Biochemist: The target is LafD from the Vibrio harveyi group, possibly just one domain of it: MDNKHKHSPQRYRKLSNNIRHAADAQDWAALKRYDLLLRQLLRDDQKVLSHPALAKVIREAKAEHNAACEKLRIATQAIEREMQQARGLQDRAMAYQLTTPRGIVL

The starting design is an 85-residue minibinder: SEAEELIKQFEELKPEAEELLDEKEKKERIEFIDLAIEYLKKNPNLKKSKLAVLKILVENPSLARELLKKEDKKDEEKKDEEKKD

The predicted pose of the binder on its target:
Amino acid sequence: MDNKHKHSPQRYRKLSNNIRHAADAQDWAALKRYDLLLRQLLRDDQKVLSHPALAKVIREAKAEHNAACEKLRIATQAIEREMQQARGLQDRAMAYQLTTPRGIVL
Amino acid sequence: SEAEELIKQFEELKPEAEELLDEKEKKERIEFIDLAIEYLKKNPNLKKSKLAVLKILVENPSLARELLKKEDKKDEEKKDEEKKD
């Protein structure tokens, strides 16, 4: 039963770790590359996705990928808020100088 | 610097945006690019992680729209959080 080429489960485990580390390091370019690799592995293994040797590690890789994508979504929304606040602060600062004392947090 | 280099890359995207046929979409696209450029000029020492996010947003408008639609997820809502244990 066990074949001499049982690298597929280890590839998914390594990919899971790489995805987690990329998201933790906020290395979104690396996360994008790992997304492509995960898609490649799933295509390569499409006929054996339910095999007991692979099902668990694939589920875990997908879970790590989903968690990492959620971190990317959060980071994206934070950047968009910062951009909007910078523009809104310019407009609000003009109106604020007429009515509100400055010196509160920058 | 990385911020200055990214500003140059974003400026190069504006000619492509000018070719959009829909006037509202064109205006919104150019305004977003300009907003990103202004943000970079005001934050020349922005962290690399934030630079990477900004680059993704500006270079991939469809992805940016999906990532920024937090309040009203589209009808094609990605059930990625529905798989709670």

Where do they meet?

Structural biologist: Binder helix 3 lies against target W28, T76 and I79, and helix 2 covers target M83. Binder Y39 and K50 make polar contacts with target E82. All structures and binding calls here are predicted, not measured. Mutations are always in the binder, and the residues they contact are the target's.

Biochemist: What does L67S+D80N do?

Structural biologist: Loop residue L67 rests on R73 and T76, while D80 has no steady partner. The variant is predicted to be neutral. The pose shifts, S67 grazes N66 and binder L68 finds H65, suggesting an adaptable loop.

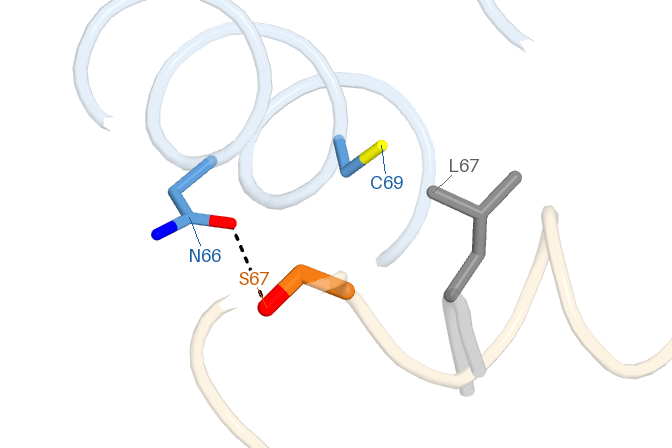
L67S near target N66 and C69, with the old binder overlaid on the new pose (old side chain gray, new orange, target blue). Only one of the repeated predictions is pictured each time, with dashes for its possible hydrogen bonds; the description keeps to bonds found in a majority of the models.

Biochemist: And L54Y+L67Y?

Structural biologist: L54, in helix 3, contacts M83, and L67 lies on R73 and T76. This scores far below the start. No reliable pose emerges; either ring might be too bulky.

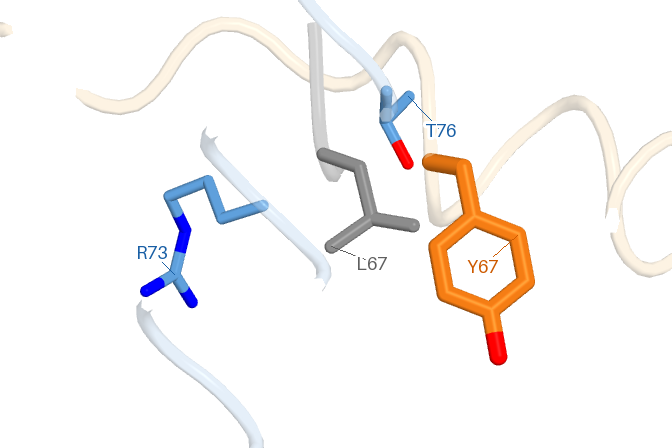
L67Y laid onto the earlier pose, with target R73 and T76.

Biochemist: What about S49E+L68A+K70G?

Structural biologist: S49 in helix 3 hydrogen-bonds to Q26, loop residue L68 touches T76 and E80, and K70 in helix 5 brushes Q77. Predicted binding hardly changes. The hydrogen bond goes, A68 moves to R73 and G70 skims N66. A new salt bridge from binder E38 to R87 may compensate.

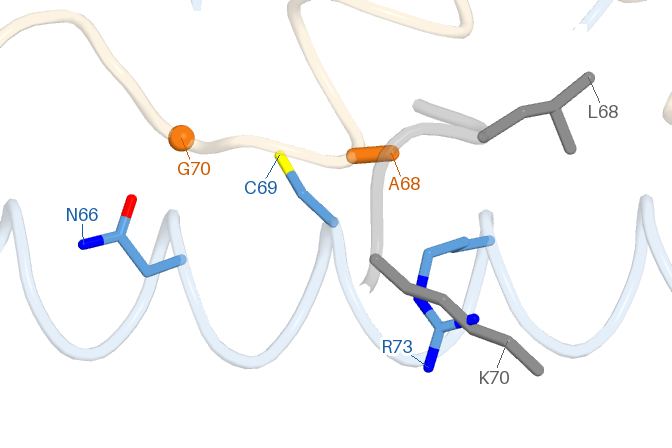
L68A and K70G with target N66, C69 and R73, old binder overlaid.

Biochemist: How does F32L+N60D fare?

Structural biologist: F32 in helix 2 leans on M83, and loop residue N60 just reaches K32. By the model, this variant is far more likely to bind, and it becomes the best design so far. L32 only grazes M83, while D60 forms a salt bridge with K32. Binder L54 gains I79, and I56 gains K32 and L72. The charge pair, the smaller side chain or both may help helix 3 settle.

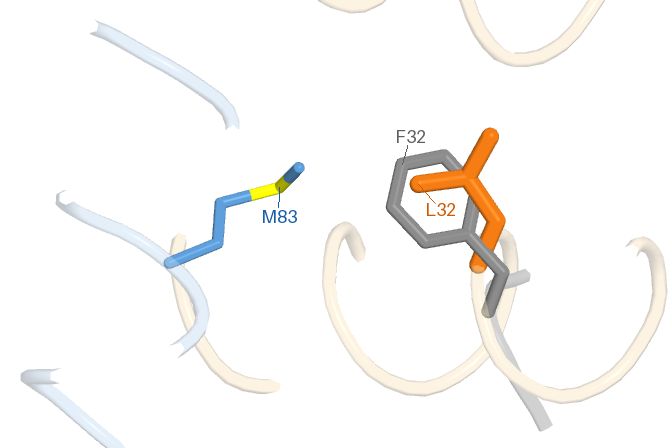
F32L beside target M83, old binder overlaid.

Biochemist: From there, L54F+D60N?

Structural biologist: L54 now touches I79 and M83, and D60 pairs with K32. The mutations are predicted to be strongly deleterious. There is no dependable pose, perhaps through crowding at 54, loss of the charge at 60, or both.

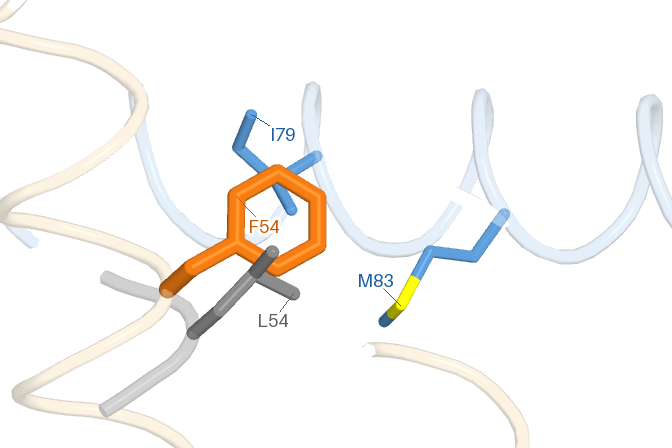
L54F with target I79 and M83.

Biochemist: What happens with E31D+V53T+L68I?

Structural biologist: E31 skims R87 from helix 2, V53 nestles against W28, T76 and I79 from helix 3, and L68 touches T76, Q77 and E80. The variant scores level with the best design so far, which stays. In a different pose, D31 has no steady partner, I68 meets C69, and T53 hydrogen-bonds to Q26 and W28, possibly offsetting lost packing.

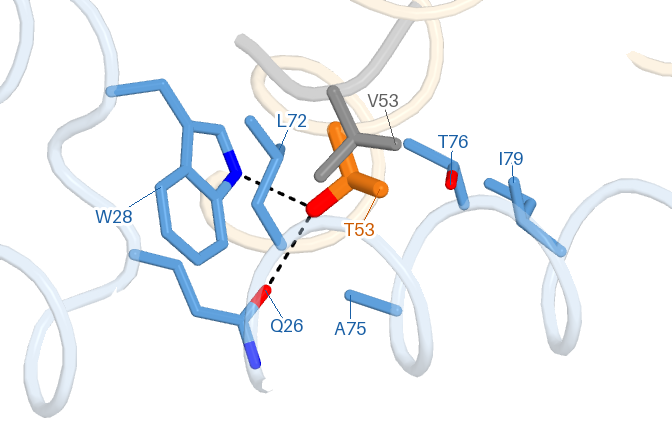
V53T with target Q26, W28, L72, A75, T76 and I79.

Biochemist: And L57N+E82V?

Structural biologist: L57 in helix 3 sits on T76; the binder's E82, in a loop, makes no lasting contact. The model finds this much less likely to bind. N57 scarcely reaches T76 and E80, and binder L67 loses R73 and T76. Since V82 also lacks a partner, losing the hydrophobic leucine is the likelier cause.

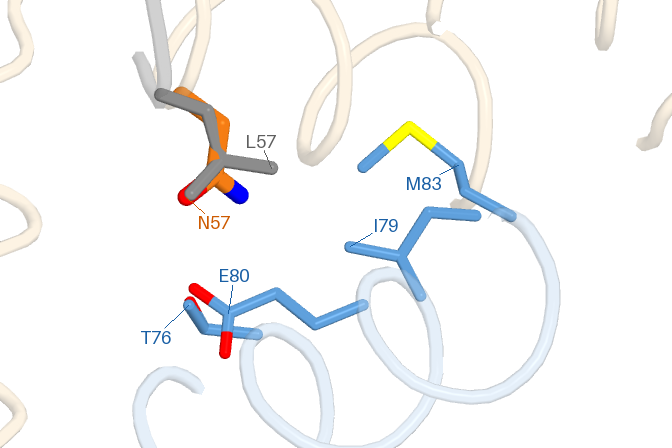
L57N with target T76, I79, E80 and M83.

Biochemist: What of E38D+L68F?

Structural biologist: E38 in helix 2 brushes R87, and L68 lies along T76, Q77 and E80. This scores below the best design so far. D38 contacts R87 and F68 contacts R73 and T76, but binder L54 loses I79 and I56 loses L72. The shifted pose may seat helix 3 less well.

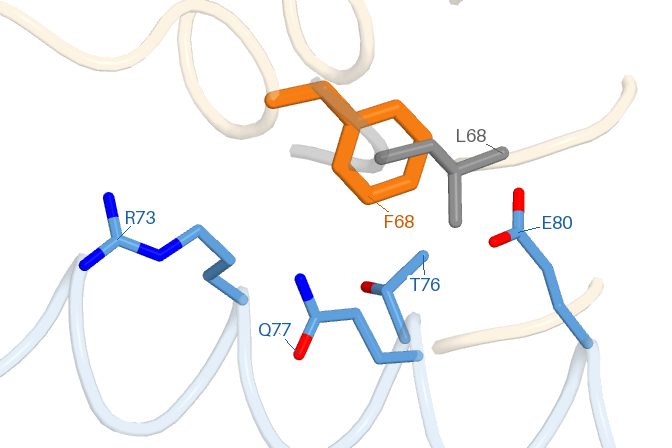
L68F with target R73, T76, Q77 and E80.

Biochemist: How about Y39F+L67I?

Structural biologist: Y39 in helix 2 hydrogen-bonds to E82 and lies against it and M83. L67 touches L72, R73 and T76, with a backbone hydrogen bond to Q77. The pair is predicted to be deleterious. F39 keeps the packing, and I67 sits on C69 and L72. Both hydrogen bonds vanish and helix 3 loses some contacts, any of which could matter.

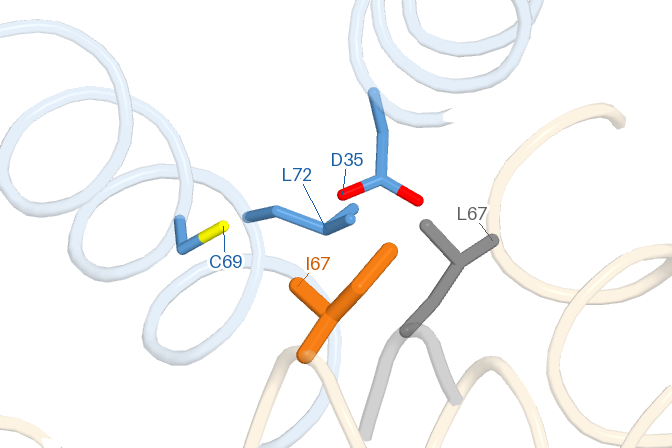
L67I with target D35, C69 and L72, old binder overlaid.

Biochemist: And K50I+L68A?

Structural biologist: K50 in helix 3 lies across I79 and forms a salt bridge with E82; L68 touches T76, Q77 and E80. Binding becomes less likely, by the model. I50 keeps I79 without the bridge, and A68 moves to R73. L68A appeared in a neutral variant, so the lost charge is my suspect.

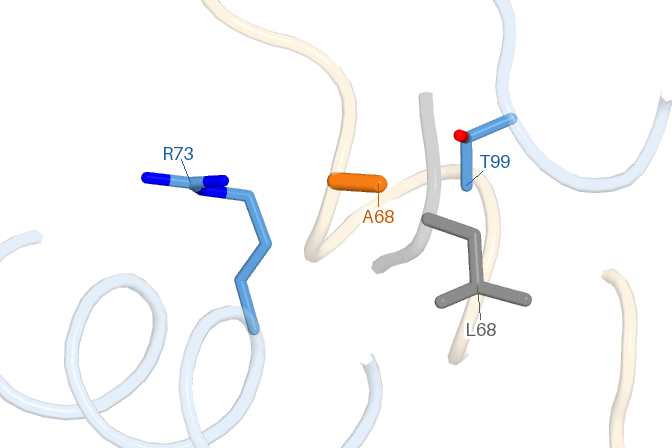
L68A with target R73 and T99, old binder overlaid.

Biochemist: What does L35E+K73Y+E82T do?

Structural biologist: L35 in helix 2 covers M83 and R87, while binder K73 and E82 have no steady partners. The variant scores below the best design so far. E35 keeps R87 but leaves M83, and the other two still make no lasting contact. A charge may suit the methionine's neighborhood poorly.

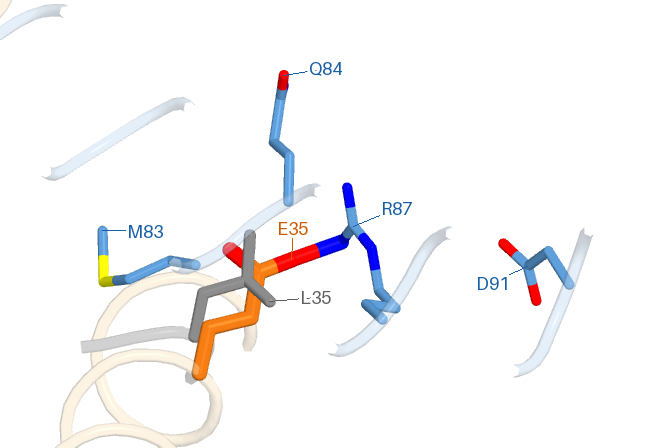
L35E with target M83, Q84, R87 and D91.

Biochemist: What about E31D+L67E?

Structural biologist: E31 grazes R87, and L67 holds L72, R73, T76 and Q77. This is predicted to be beneficial and becomes the best design so far. D31 forms a salt bridge with R87, and E67 moves to N66 and C69. Binder V53 gains L72 and A75, and I56 gains W28. E31D made no such bridge earlier, so the benefit may depend on the shifted pose.

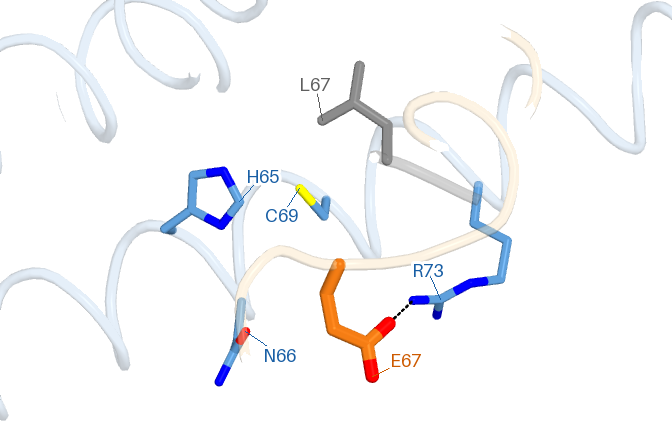
L67E with target H65, N66, C69 and R73, old binder overlaid.

Biochemist: Building on that, S49Q+E66K+L68I?

Structural biologist: S49 now only skims Q26 and W28, loop residue E66 brushes R73, and L68 sits on L38, R39 and H65. The variant scores above its parent and takes over as the best design so far. Q49 rests on Q26, K66 on H65 and C69, and I68 on N66, while binder K42 gains Q90. Fuller contact at the edges may help, though no mutation is isolated.

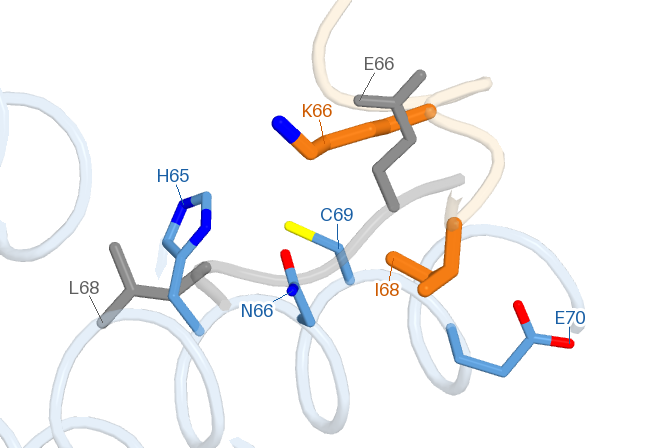
L68I and E66K with target H65, N66, C69 and E70, old binder overlaid.

Biochemist: And A36P+L54M?

Structural biologist: A36 in helix 2 just reaches M83, which L54 contacts. The predicted effect is neutral, so neither is kept. P36 meets M83 and M54 turns to I79. Flexible methionine seems to fit, and the contacts show no cost from proline, although it often strains helices.

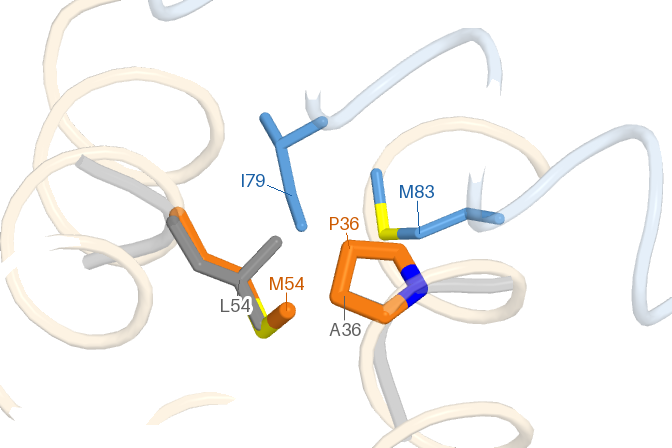
L54M and A36P with target I79 and M83.

Biochemist: How does L35N+Y39F fare?

Structural biologist: L35 covers M83, Q84 and R87, and Y39 has its hydrogen bond to E82. By the model, binding is about as likely as before, and the best design so far stands. N35 hydrogen-bonds to R87, and F39 lies on E82, M83 and A86. So neither the leucine nor the hydroxyl seems essential here.

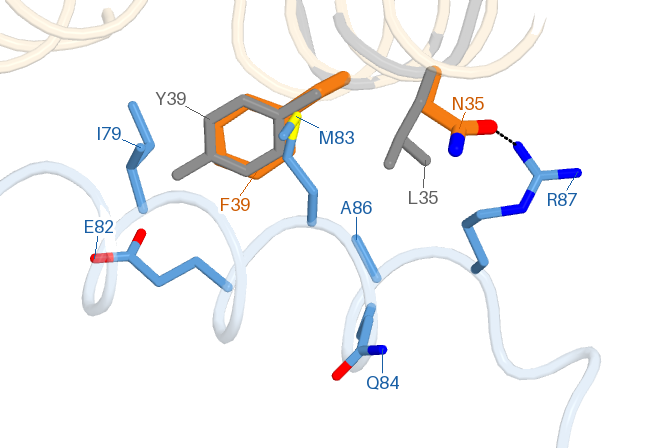
Y39F and L35N with target I79, E82, M83, Q84, A86 and R87.

Biochemist: What of V53T+L63E?

Structural biologist: V53 is surrounded by W28, L72, A75, T76 and I79, and L63 in helix 4 lies on K32 and D35. These are predicted to be deleterious. T53 hydrogen-bonds to W28 but keeps only A75 for packing, and E63 brings a negative charge near D35. Repulsion is plausible, and threonine, tolerated earlier in another pose, may fit this one less well.

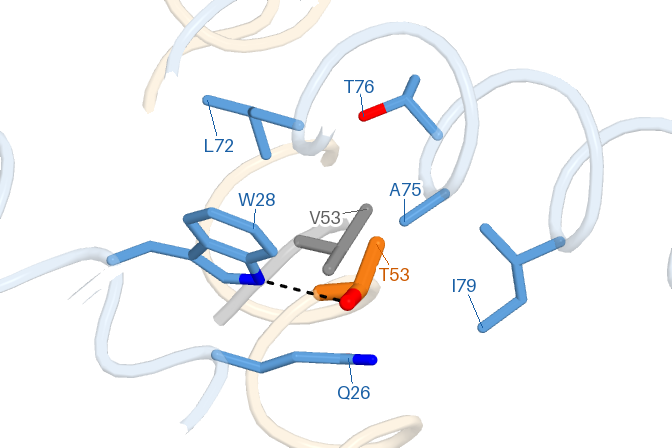
V53T with target Q26, W28, L72, A75, T76 and I79.

Biochemist: And Y39L+L63H?

Structural biologist: Y39 contacts E82 and M83, and L63 contacts K32 and D35. The variant scores far below the best design so far. L39 touches I79, E82, M83 and A86 without a hydrogen bond, H63 touches K32 and L72, and binder I56 loses L72. The contacts explain little of so large a drop; the ring at 39 or the leucine at 63 may matter.

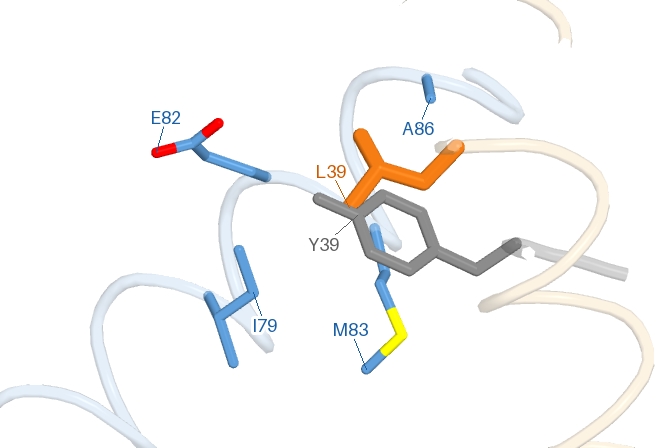
Y39L with target I79, E82, M83 and A86.

Biochemist: What happens with L54F+I68F?

Structural biologist: L54 rests on M83 and I68 on N66. The model makes this far less likely to bind. F54 adds I79, and F68 spreads over L38, R39, L42, K62 and H65, with a backbone hydrogen bond to N66. Yet binder A52 loses W28 and V53 loses L72, so the rings may disturb the central packing.

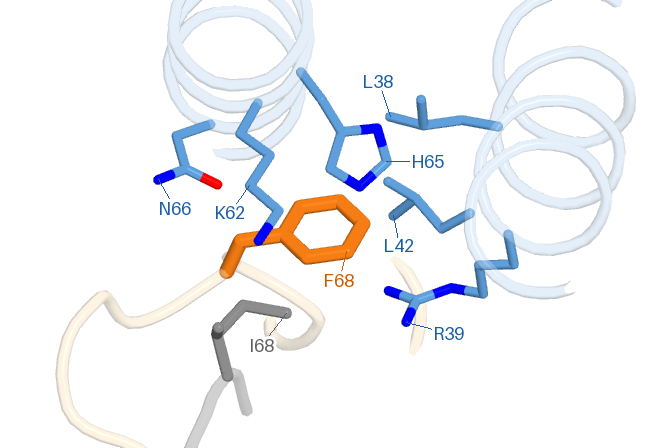
I68F with target L38, R39, L42, K62, H65 and N66, old binder overlaid.

Biochemist: Which design is best overall?

Structural biologist: The one carrying E31D+F32L+S49Q+N60D+E66K+L67E+L68I. It scores far above the start, with a confidently predicted interface: SEAEELIKQFEELKPEAEELLDEKEKKERIDLIDLAIEYLKKNPNLKKQKLAVLKILVEDPSLARKEIKKEDKKDEEKKDEEKKD

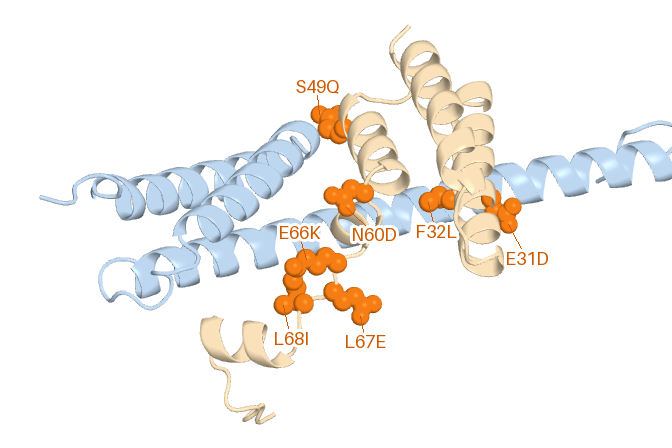
The final complex, target pale blue and binder pale orange, with side chains that differ from the start as orange spheres.

Biochemist: So what does this target want from a binder?

Structural biologist: The predictions favor an aliphatic core on helix 3, with binder V53, L54, I56 and L57 covering target W28, L72, T76, I79 and M83. Methionine is tolerated at 54. Helix 2 seems to need an aromatic at 39, against target E82 and M83, and accepts leucine or asparagine at 35.

Around that core they favor complementary charges: binder D60 with target K32 and R39, K50 with E82, E38 with R87, and R65 with E80. The binder's loop at 66 to 68 is adaptable and does best with lysine, glutamate and isoleucine.

They disfavor aromatics at binder 54 and 68, asparagine at 57, glutamate at 35, losing the lysine at 50, and glutamate or histidine at 63. Each came with other mutations, so these preferences remain inferences.